# Mutating a helical minibinder against a DUF4116 protein

A lone tryptophan, in a helical surface dotted with tyrosines and lysines, marked the site on the target, a DUF4116 domain-containing protein from Clostridiaceae. The binder had 75 residues.

Target sequence: MDEFDVDQADNKEYVLNMIKKDGKLLDFASARLQDDEEVVMEAVKQNPISLEFASKRLKNNEKIVMESVSRVGWTACYASEKLRANREIMLSGLKIDGQILYYASKEIRDDKEAVLSAVTNKGLILKYASNRLRQDKEIVLAAIKQDKRAKEYIASEELKKDEDVQAILNPPQES

Starting binder: MLKSLREVTGLSEKTSKEILEIVEKVIEEGGGKSPDDLFDEAKKQVEEKFGSDDEDIKIIFLAFFKKIAYEKFNQ

Predicted starting complex, target first:
């Protein structure tokens, strides 16, 4: 049960002890402690979703945001606009949650490594890749291997007829 | 959760609450549907009300959906 003592919200030792039990208790910490790098990092290490309760300044901290996003990719939504466009952070998140491509920048949607990671995780996310990458054979193969319904988002009629693509969509050993 | 997402987006509290309510309703009423089906339904309702081109809408919608679905389906 949440036994957070609000009179201790600015007591760093108390807050750190509580956060080790439940990182989301950062929500009840004082604004000063929500802006304390050590406190916020401990909260995010305990529970990546705790990034929600970090100060605006610390939502722009690369180390803290990476710690969160690399473990729970969709927490990138709490990051600053600058860090949501950060390639390394977004790549780390896309590996484990391809769905975050939905709000990724145009640059990331046209980044082959990023999109490959995203569609390997969730093939239907091919829908949000750039037109160029929806015509890329490696990307398309990864997407339809994960989910054959991704064929709807292939942006090349020639690629739809490709032998390797067709082998995945219509395997010869149908029982 | 509303306050933190307003800090990193430009959306009003009213708009953020409307998106949250749509997501909550779709997930609570979805009974037995897959998370993908619930996502598509909630996305459709949000886009019908607010349009499909606003990056801040997309960010808030995905965040609300992921947090609520994570709590419902991962516990």
């Amino acid at each position: 049960m949440d036994e957070f003592d609000v009179d201790q919200a600015d007591n760093k030792e108390y807050v750190l002890n509580m956060i080790k039990k439940d990182g989301k208790l950062l929500d009840f910490a004082s604004a000063r402690l929500q802006d304390d790098e050590e406190v916020v990092m401990e909260a995010v290490k305990q529970n990546p979703i705790s990034l929600e309760f970090a100060s605006k300044r610390l939502k722009n901290n690369e180390k803290i945001v990476m710690e969160s996003v690399s473990r729970v990719g969709w927490t990138a939504c709490y990051a600053s606009e600058k860090l949501r466009a950060n390639r390394e952070i977004m790549l780390s998140g896309l590996k484990i949650d391809g769905q975050i491509l939905y709000y990724a920048s145009k640059e990331i949607r046209d980044d082959k490594e990023a999109v490959l990671s995203a569609v390997t995780n969730k093939g239907l996310i091919l829908k949000y890749a750039s037109n160029r990458l929806r015509q890329d054979k490696e990307i398309v193969l990864a997407a339809i291997k994960q989910d054959k319904r991704a064929k709807e988002y292939i942006a090349s009629e020639e690629l739809k007829k490709d032998e390797d693509v067709q082998a995945i969509l219509n395997p010869p050993q149908e029982s | 959760m509303l306050k933190s997402l307003r800090e990193v987006t430009g959306l009003s509290e009213k708009t953020s609450k409307e998106i949250l309510e749509i997501v909550e309703k779709v997930i609570e009423e979805g009974g037995g549907k897959s998370p993908d089906d619930l996502f598509d339904e909630a996305k459709k309702q949000v886009e019908e009300k607010f349009g499909s081109d606003d990056e801040d809408i997309k960010i808030i919608f995905l965040a609300f959906f992921k947090k609520i679905a994570y709590e419902k389906f991962n516990q």

Every structure and binding call here was predicted, and none was measured. Each design was made from the running best, initially the starting binder. Mutated residues belong to the binder, and the partners they touched belong to the target.

## 1. Ser4Met, Leu62Lys, Lys67Arg

Ser4 touched target Glu52, Lys67 formed a salt bridge with that glutamate, and Leu62 lay against Gln99, Ile100 and Tyr103. Compared with the running best, the mutant showed a large loss of predicted affinity. It could not be placed reliably on the target. Burying a charge at position 62 was one plausible cause.

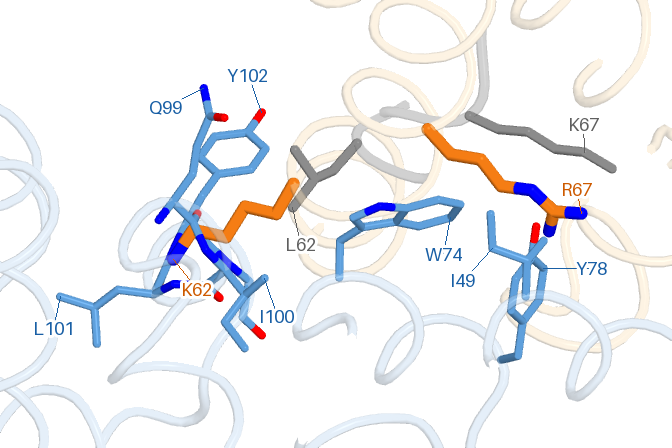
Leu62Lys and Lys67Arg laid onto the earlier pose near target Trp74, Tyr78 and Tyr103, with old side chains gray, new ones orange and target residues blue. These views use one predicted model apiece and draw its polar contacts as dashes; the text follows the consensus of the predictions, so the two can differ.

## 2. Lys43Val

Lys43, in helix 3, rested against target Tyr102 and Tyr128, close to the positive Lys127. The mutation was evaluated for its effect on binding, and the computed call was favorable. Val43 kept the Tyr102 contact, probably while relieving charge repulsion, and was carried forward.

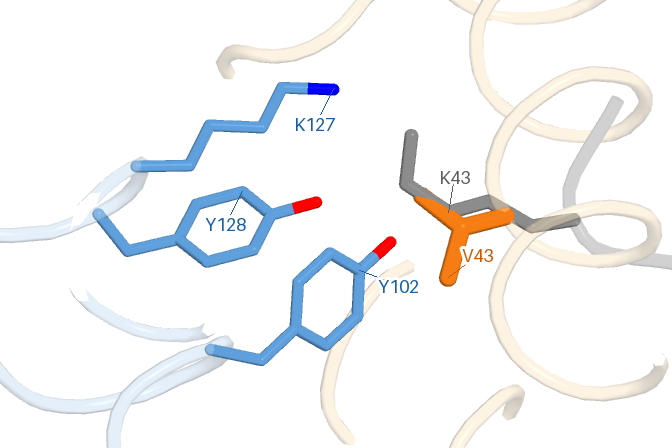
Lys43Val beside target Tyr102, Lys127 and Tyr128.

## 3. Asp36Tyr, Phe39Val, Ile59Leu

Asp36 grazed target Gln99 and Lys122, Phe39 met Gln99, and Ile59 sat among Cys77, Arg84 and Tyr103. When these mutations went in, predicted affinity fell sharply. No dependable pose emerged, so contacts could not show which change was responsible.

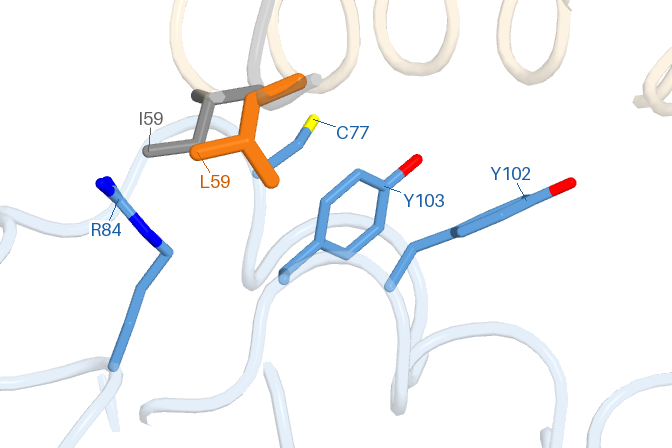
Ile59Leu among target Cys77, Arg84 and Tyr103.

## 4. Asp40Phe, Ile59Val

Asp40, in helix 3, only brushed target Leu124, while Ile59, in helix 4, contacted Cys77, Arg84 and Tyr103. Against the running best, this design gained predicted affinity, and both mutations were kept. Phe40 covered target Leu124 and Ile125, and Val59 retained the isoleucine's partners. Matching a hydrophobic patch with a nonpolar ring was the likely benefit, though neither mutation was tested alone.

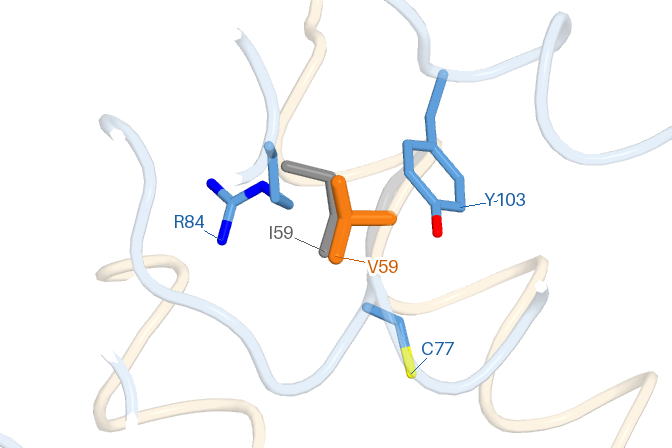
Ile59Val among target Cys77, Arg84 and Tyr103.

## 5. Leu62Val, Lys67Ser, Tyr70His

Along helix 4, Leu62 touched target Ile100 and Tyr103, Lys67 paired with Glu52, and Tyr70 leaned on Ile49. The computed binding call was favorable, and all three mutations were carried forward. Val62 met target Tyr102 and Tyr103, Ser67 traded the salt bridge for a hydrogen bond to Tyr78, and His70 just reached Ile49. Together, the smaller side chains may have seated the helix better.

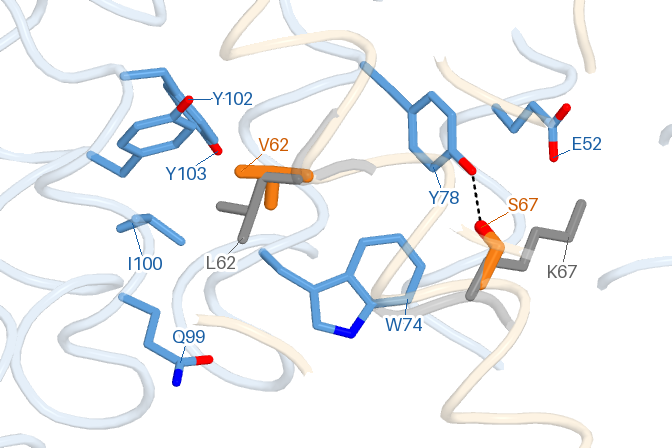
Leu62Val and Lys67Ser near target Glu52, Tyr78, Tyr102 and Tyr103.

## 6. Leu2Ile, Leu5Met, Glu7Asp

In helix 1, Leu2 had no lasting partner, Leu5 lay on target Tyr78, and Glu7 grazed Lys56. With these mutations, predicted affinity rose, giving a new running best. Ile2 stayed off the target and Met5 kept Tyr78. Asp7 settled against target Lys56 and formed a salt bridge with Lys59, suggesting that the shorter acid suited this positive patch.

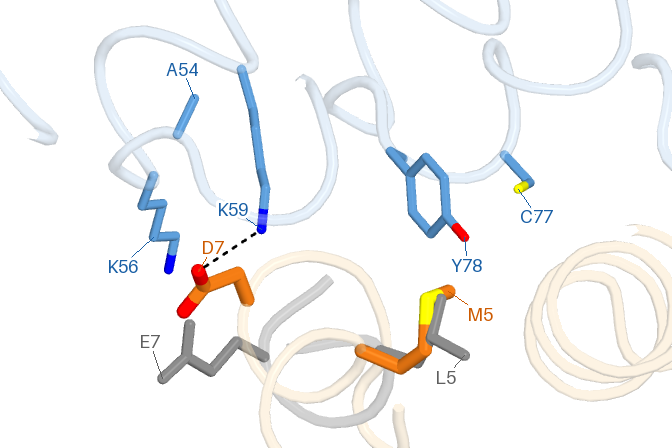
Glu7Asp and Leu5Met near target Lys56, Lys59 and Tyr78.

## 7. Val8Ile, Phe40Met, Lys58Glu, Phe61Pro

Val8 touched target Tyr78, Phe40 covered Leu124 and Ile125, Lys58 lay along Tyr102 and Tyr103 near Arg109, and Phe61 met Tyr102. Relative to the running best, the mutant showed a large loss of predicted affinity. Its position on the target was uncertain. Proline, which lacks a backbone hydrogen-bond donor, may have disrupted helix 4.

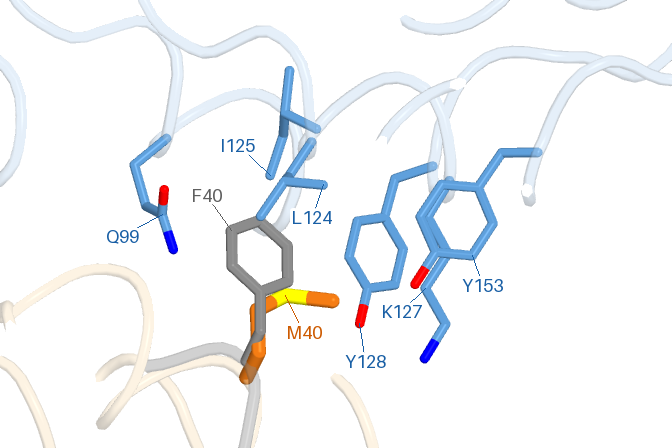
Phe40Met beside target Leu124, Ile125 and Tyr128.

## 8. Lys33Met, Glu55Val, Ile60Ala, Phe61Ala

Lys33 and Ile60 made no persistent target contact. Glu55 paired with target Arg84 but sat near the negative Glu81, and Phe61 touched Tyr102. The predicted effect on binding was favorable, and all four mutations were kept. Val55 skimmed target Arg84 and Tyr103, while the other three had no regular partner. Removing the repulsion from Glu81 may have helped, but the contacts explained little.

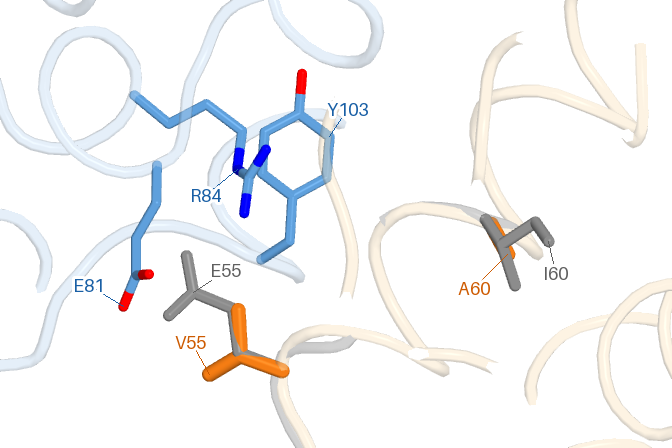
Glu55Val and Ile60Ala with target Glu81, Arg84 and Tyr103.

## 9. Val8Met, Asp36Asn, Phe40Glu

Val8 nestled among target Lys59, Tyr78 and Ala79, its backbone bonded to Arg84. Asp36 bonded to Gln99 and paired with Lys122, and Phe40 covered Leu124 and Ile125. Once the mutations were in, predicted affinity fell steeply. Met8 lost Ala79 and Arg84, Asn36 replaced the salt bridge with a hydrogen bond, and Glu40 left the hydrophobic patch. All three losses could have contributed.

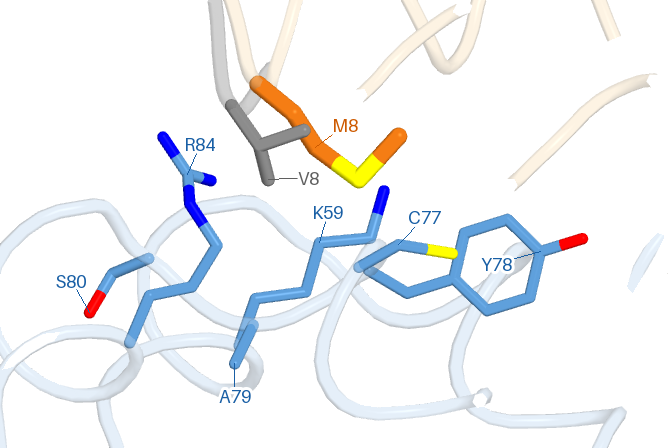
Val8Met near target Lys59, Tyr78, Ala79 and Arg84.

## 10. Ser4Leu, Glu71Arg

Ser4 touched target Glu52 and Tyr78, and Glu71 formed a salt bridge with Lys24. Compared with the running best, this design lost predicted affinity. Leu4 added target Lys59, but binder Met5 and Asp7 lost packing, and Arg71 found no partner. Either crowding along helix 1 or the broken charge pair could account for the result.

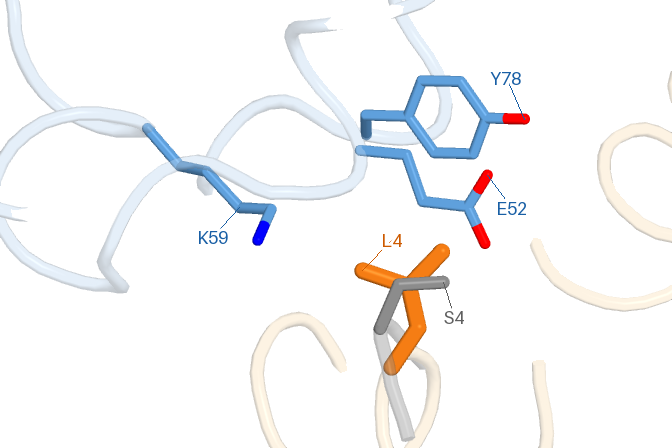
Ser4Leu beside target Glu52, Lys59 and Tyr78.

## 11. Phe40Leu

Phe40 spanned target Leu124 and Ile125. Its replacement was evaluated for binding, and the computed call was neutral, so the phenylalanine stayed. Leu40 held only Leu124, which suggested that nonpolar contact there mattered more than an aromatic ring.

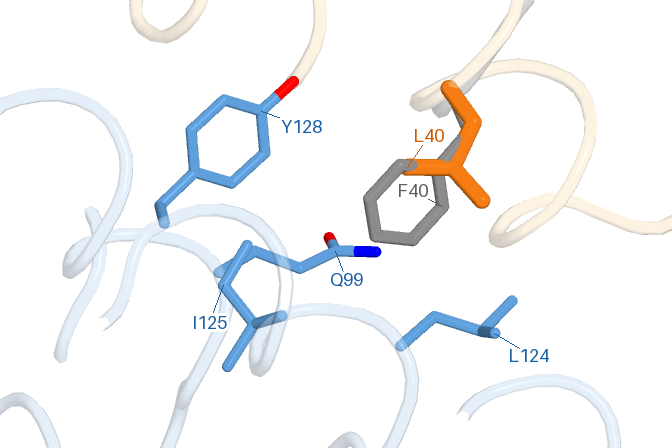
Phe40Leu beside target Leu124 and Ile125.

## 12. Asp37Pro, Phe40Leu, Val55Thr

Asp37 paired with target Arg149, Phe40 covered Leu124 and Ile125, and Val55 skimmed Arg84 and Tyr103. When these mutations went in, predicted affinity fell. Pro37 touched Leu124 and Arg149 without a salt bridge, Leu40 met Leu124 and Tyr153, and Thr55 grazed Tyr103. Since Phe40Leu alone was neutral, losing the acid at position 37 was a likely cause.

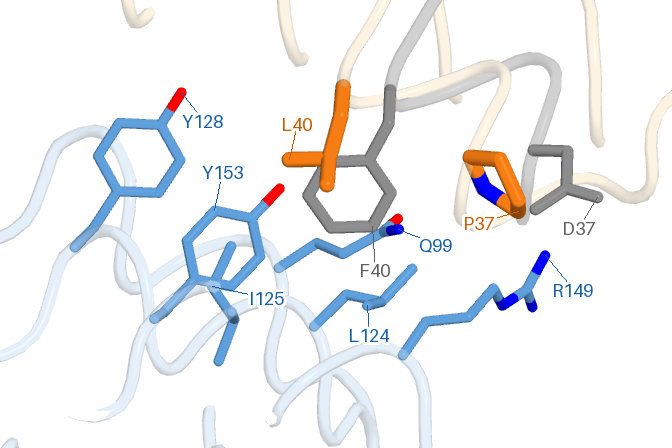
Phe40Leu and Asp37Pro near target Leu124, Arg149 and Tyr153.

## 13. Phe40Glu, Val43Lys, His70Tyr

Phe40 lay on target Leu124 and Ile125, Val43 on Tyr102, and His70 on Ile49. Against the running best, the mutant showed a loss of predicted affinity. Lys43 and Tyr70 kept those partners, and Lys43 also bonded to target Gln99, which Glu40 merely brushed. Uncovering the hydrophobic patch probably hurt, although the design also reversed the earlier favorable Lys43Val.

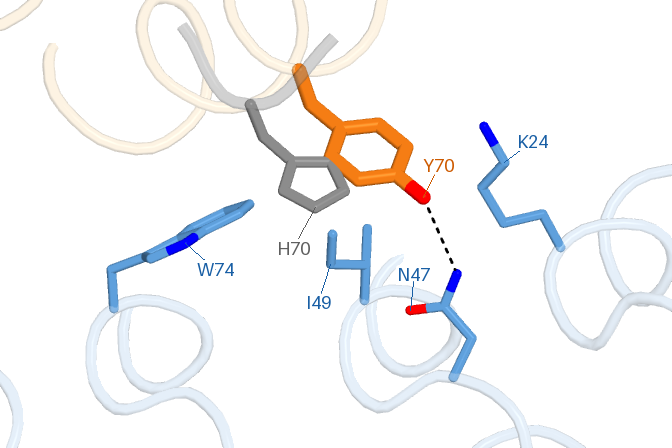
His70Tyr near target Lys24, Ile49 and Trp74.

## 14. Met1Phe, Val8His, Phe40Tyr, Val43Tyr

Met1 grazed target Glu52, and Val8 sat among Lys59, Tyr78 and Ala79. Phe40 covered Leu124 and Ile125, and Val43 met Tyr102. The computed binding call was strongly unfavorable. His8 and Tyr43 formed hydrogen bonds to the target backbone, but Tyr40 lost Ile125, and binder Ser4 and Asp7 lost packing. The bulkier residues may have displaced helix 1.

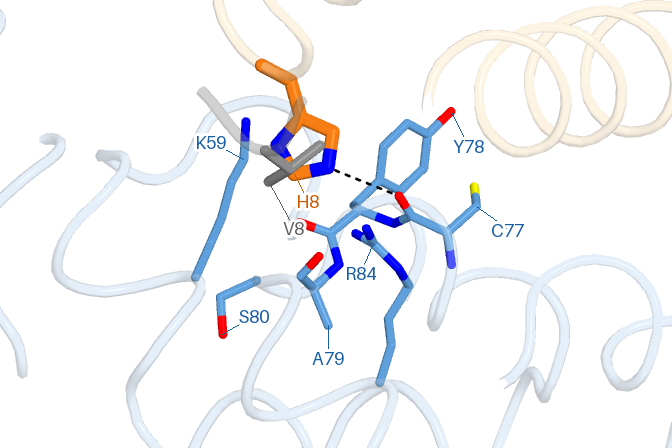
Val8His beside target Cys77, Tyr78 and Ala79.

## 15. Asp36Tyr, Phe40Arg, Val43Phe

Asp36 engaged target Gln99 and Lys122, Phe40 covered Leu124 and Ile125, and Val43 touched Tyr102. With these helix 3 mutations, predicted affinity dropped sharply. The model gave no trustworthy complex. Removing an acid beside a lysine and putting a charge over nonpolar residues were both plausible costs.

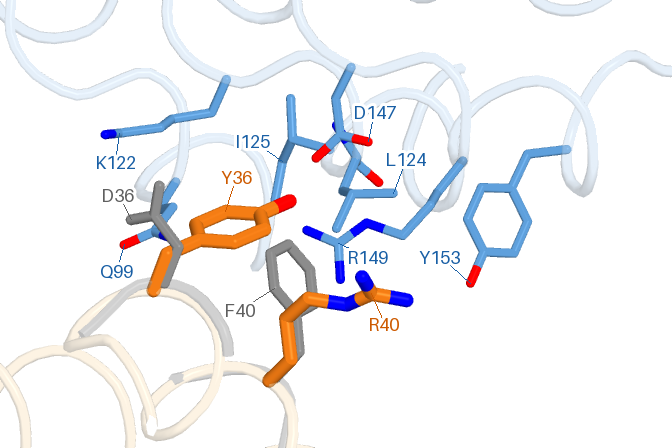
Asp36Tyr and Phe40Arg laid onto the earlier pose near target Lys122, Leu124 and Ile125.

## 16. Ala61Met, Ser67Lys

Ala61 had no regular partner, and Ser67 lightly touched target Trp74 and Tyr78. Compared with the running best, the design showed essentially no change in predicted affinity and was not kept. Met61 reached target Tyr102 and Lys67 paired with Glu52, while binder Ser4 lost Tyr78. The added contacts apparently brought little net benefit.

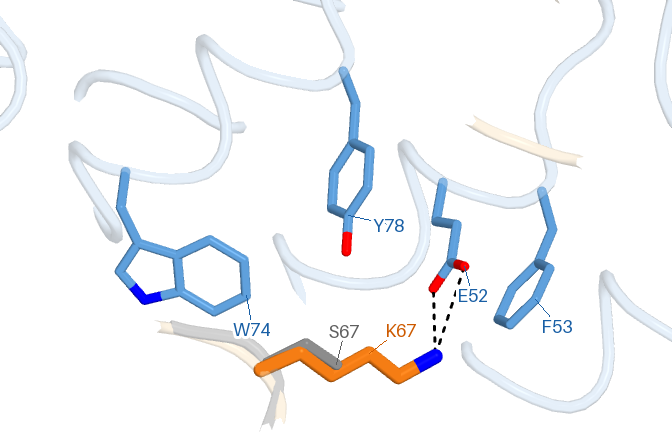
Ser67Lys near target Glu52, Trp74 and Tyr78.

## 17. Asp36Gln, Phe39Leu, Glu71Ile

Asp36 and Glu71 formed salt bridges with target Lys122 and Lys24, respectively, and Phe39 rested on Gln99 and Tyr102. The predicted effect on binding was strongly unfavorable. None of the new residues held a target contact, and binder Phe40, Lys58 and Lys66 also lost interactions. Removing several anchors together probably loosened the wider interface.

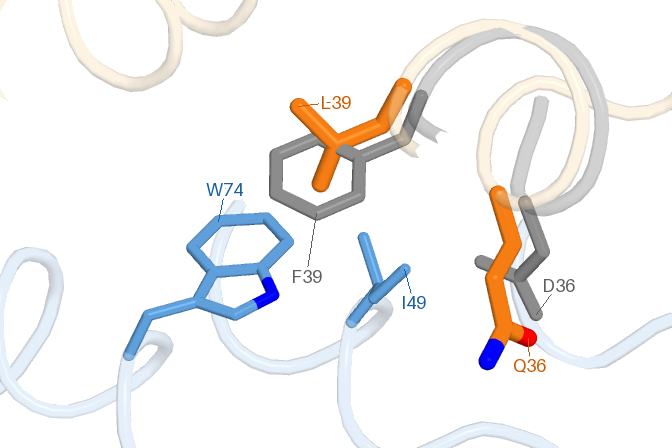
Asp36Gln and Phe39Leu, with the old binder laid onto the new pose and target Ile49 and Trp74 drawn.

## 18. Phe39Trp

Phe39 lay against target Gln99 and Tyr102. When tryptophan went in, predicted affinity fell. Trp39 kept both partners and added Ile125, so the contacts did not explain the loss. The larger ring may have fitted less comfortably.

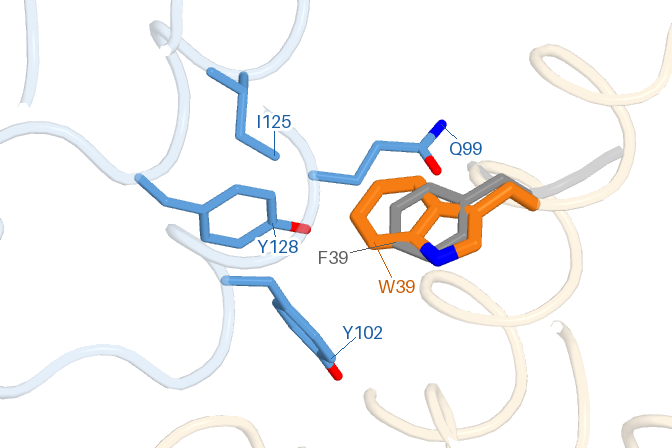
Phe39Trp among target Gln99, Tyr102 and Ile125.

## The overall best and what the target wanted

Design 8 was the overall best, with a confidently modelled interface and far better predicted binding than the start.

Final binder: MIKSMRDVTGLSEKTSKEILEIVEKVIEEGGGMSPDDLFFEAVKQVEEKFGSDDVDIKVAAVAFFKSIAHEKFNQ

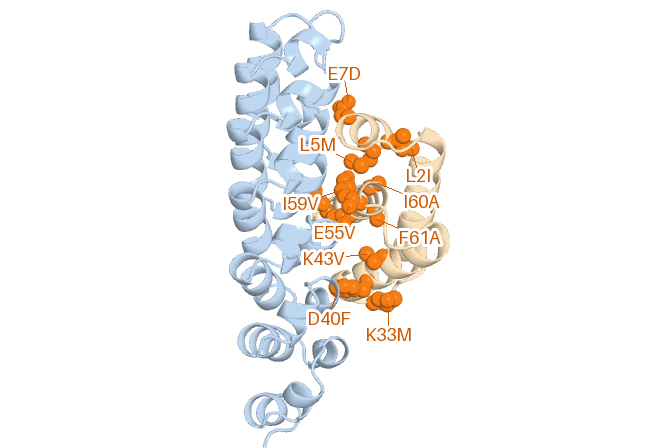
The final complex, with the target pale blue, the binder pale orange and side chains that differ from the start as orange spheres.

The predictions favored compact nonpolar side chains against the target's tyrosines: binder Val43, Val59 and Val62 around Tyr102 and Tyr103, and Val8, alongside Met5, at Tyr78. They preferred phenylalanine to tryptophan at binder position 39, and accepted phenylalanine or leucine at 40, over target Leu124. Binder Lys66, never mutated, lay on target Trp74 and paired with Asp97.

Around this core, the favored design set acids against the target's positive residues: binder Asp7 with Lys59, Asp36 with Lys122, Asp37 with Arg149, Asp56 with Arg84 and Glu71 with Lys24.

The predictions argued against lysine at binder position 43. On the weaker evidence of combined mutations, they also disfavored charge at 40 or 62, larger residues at 8, proline in helices 3 and 4, and loss of the acids at 36, 37 and 71.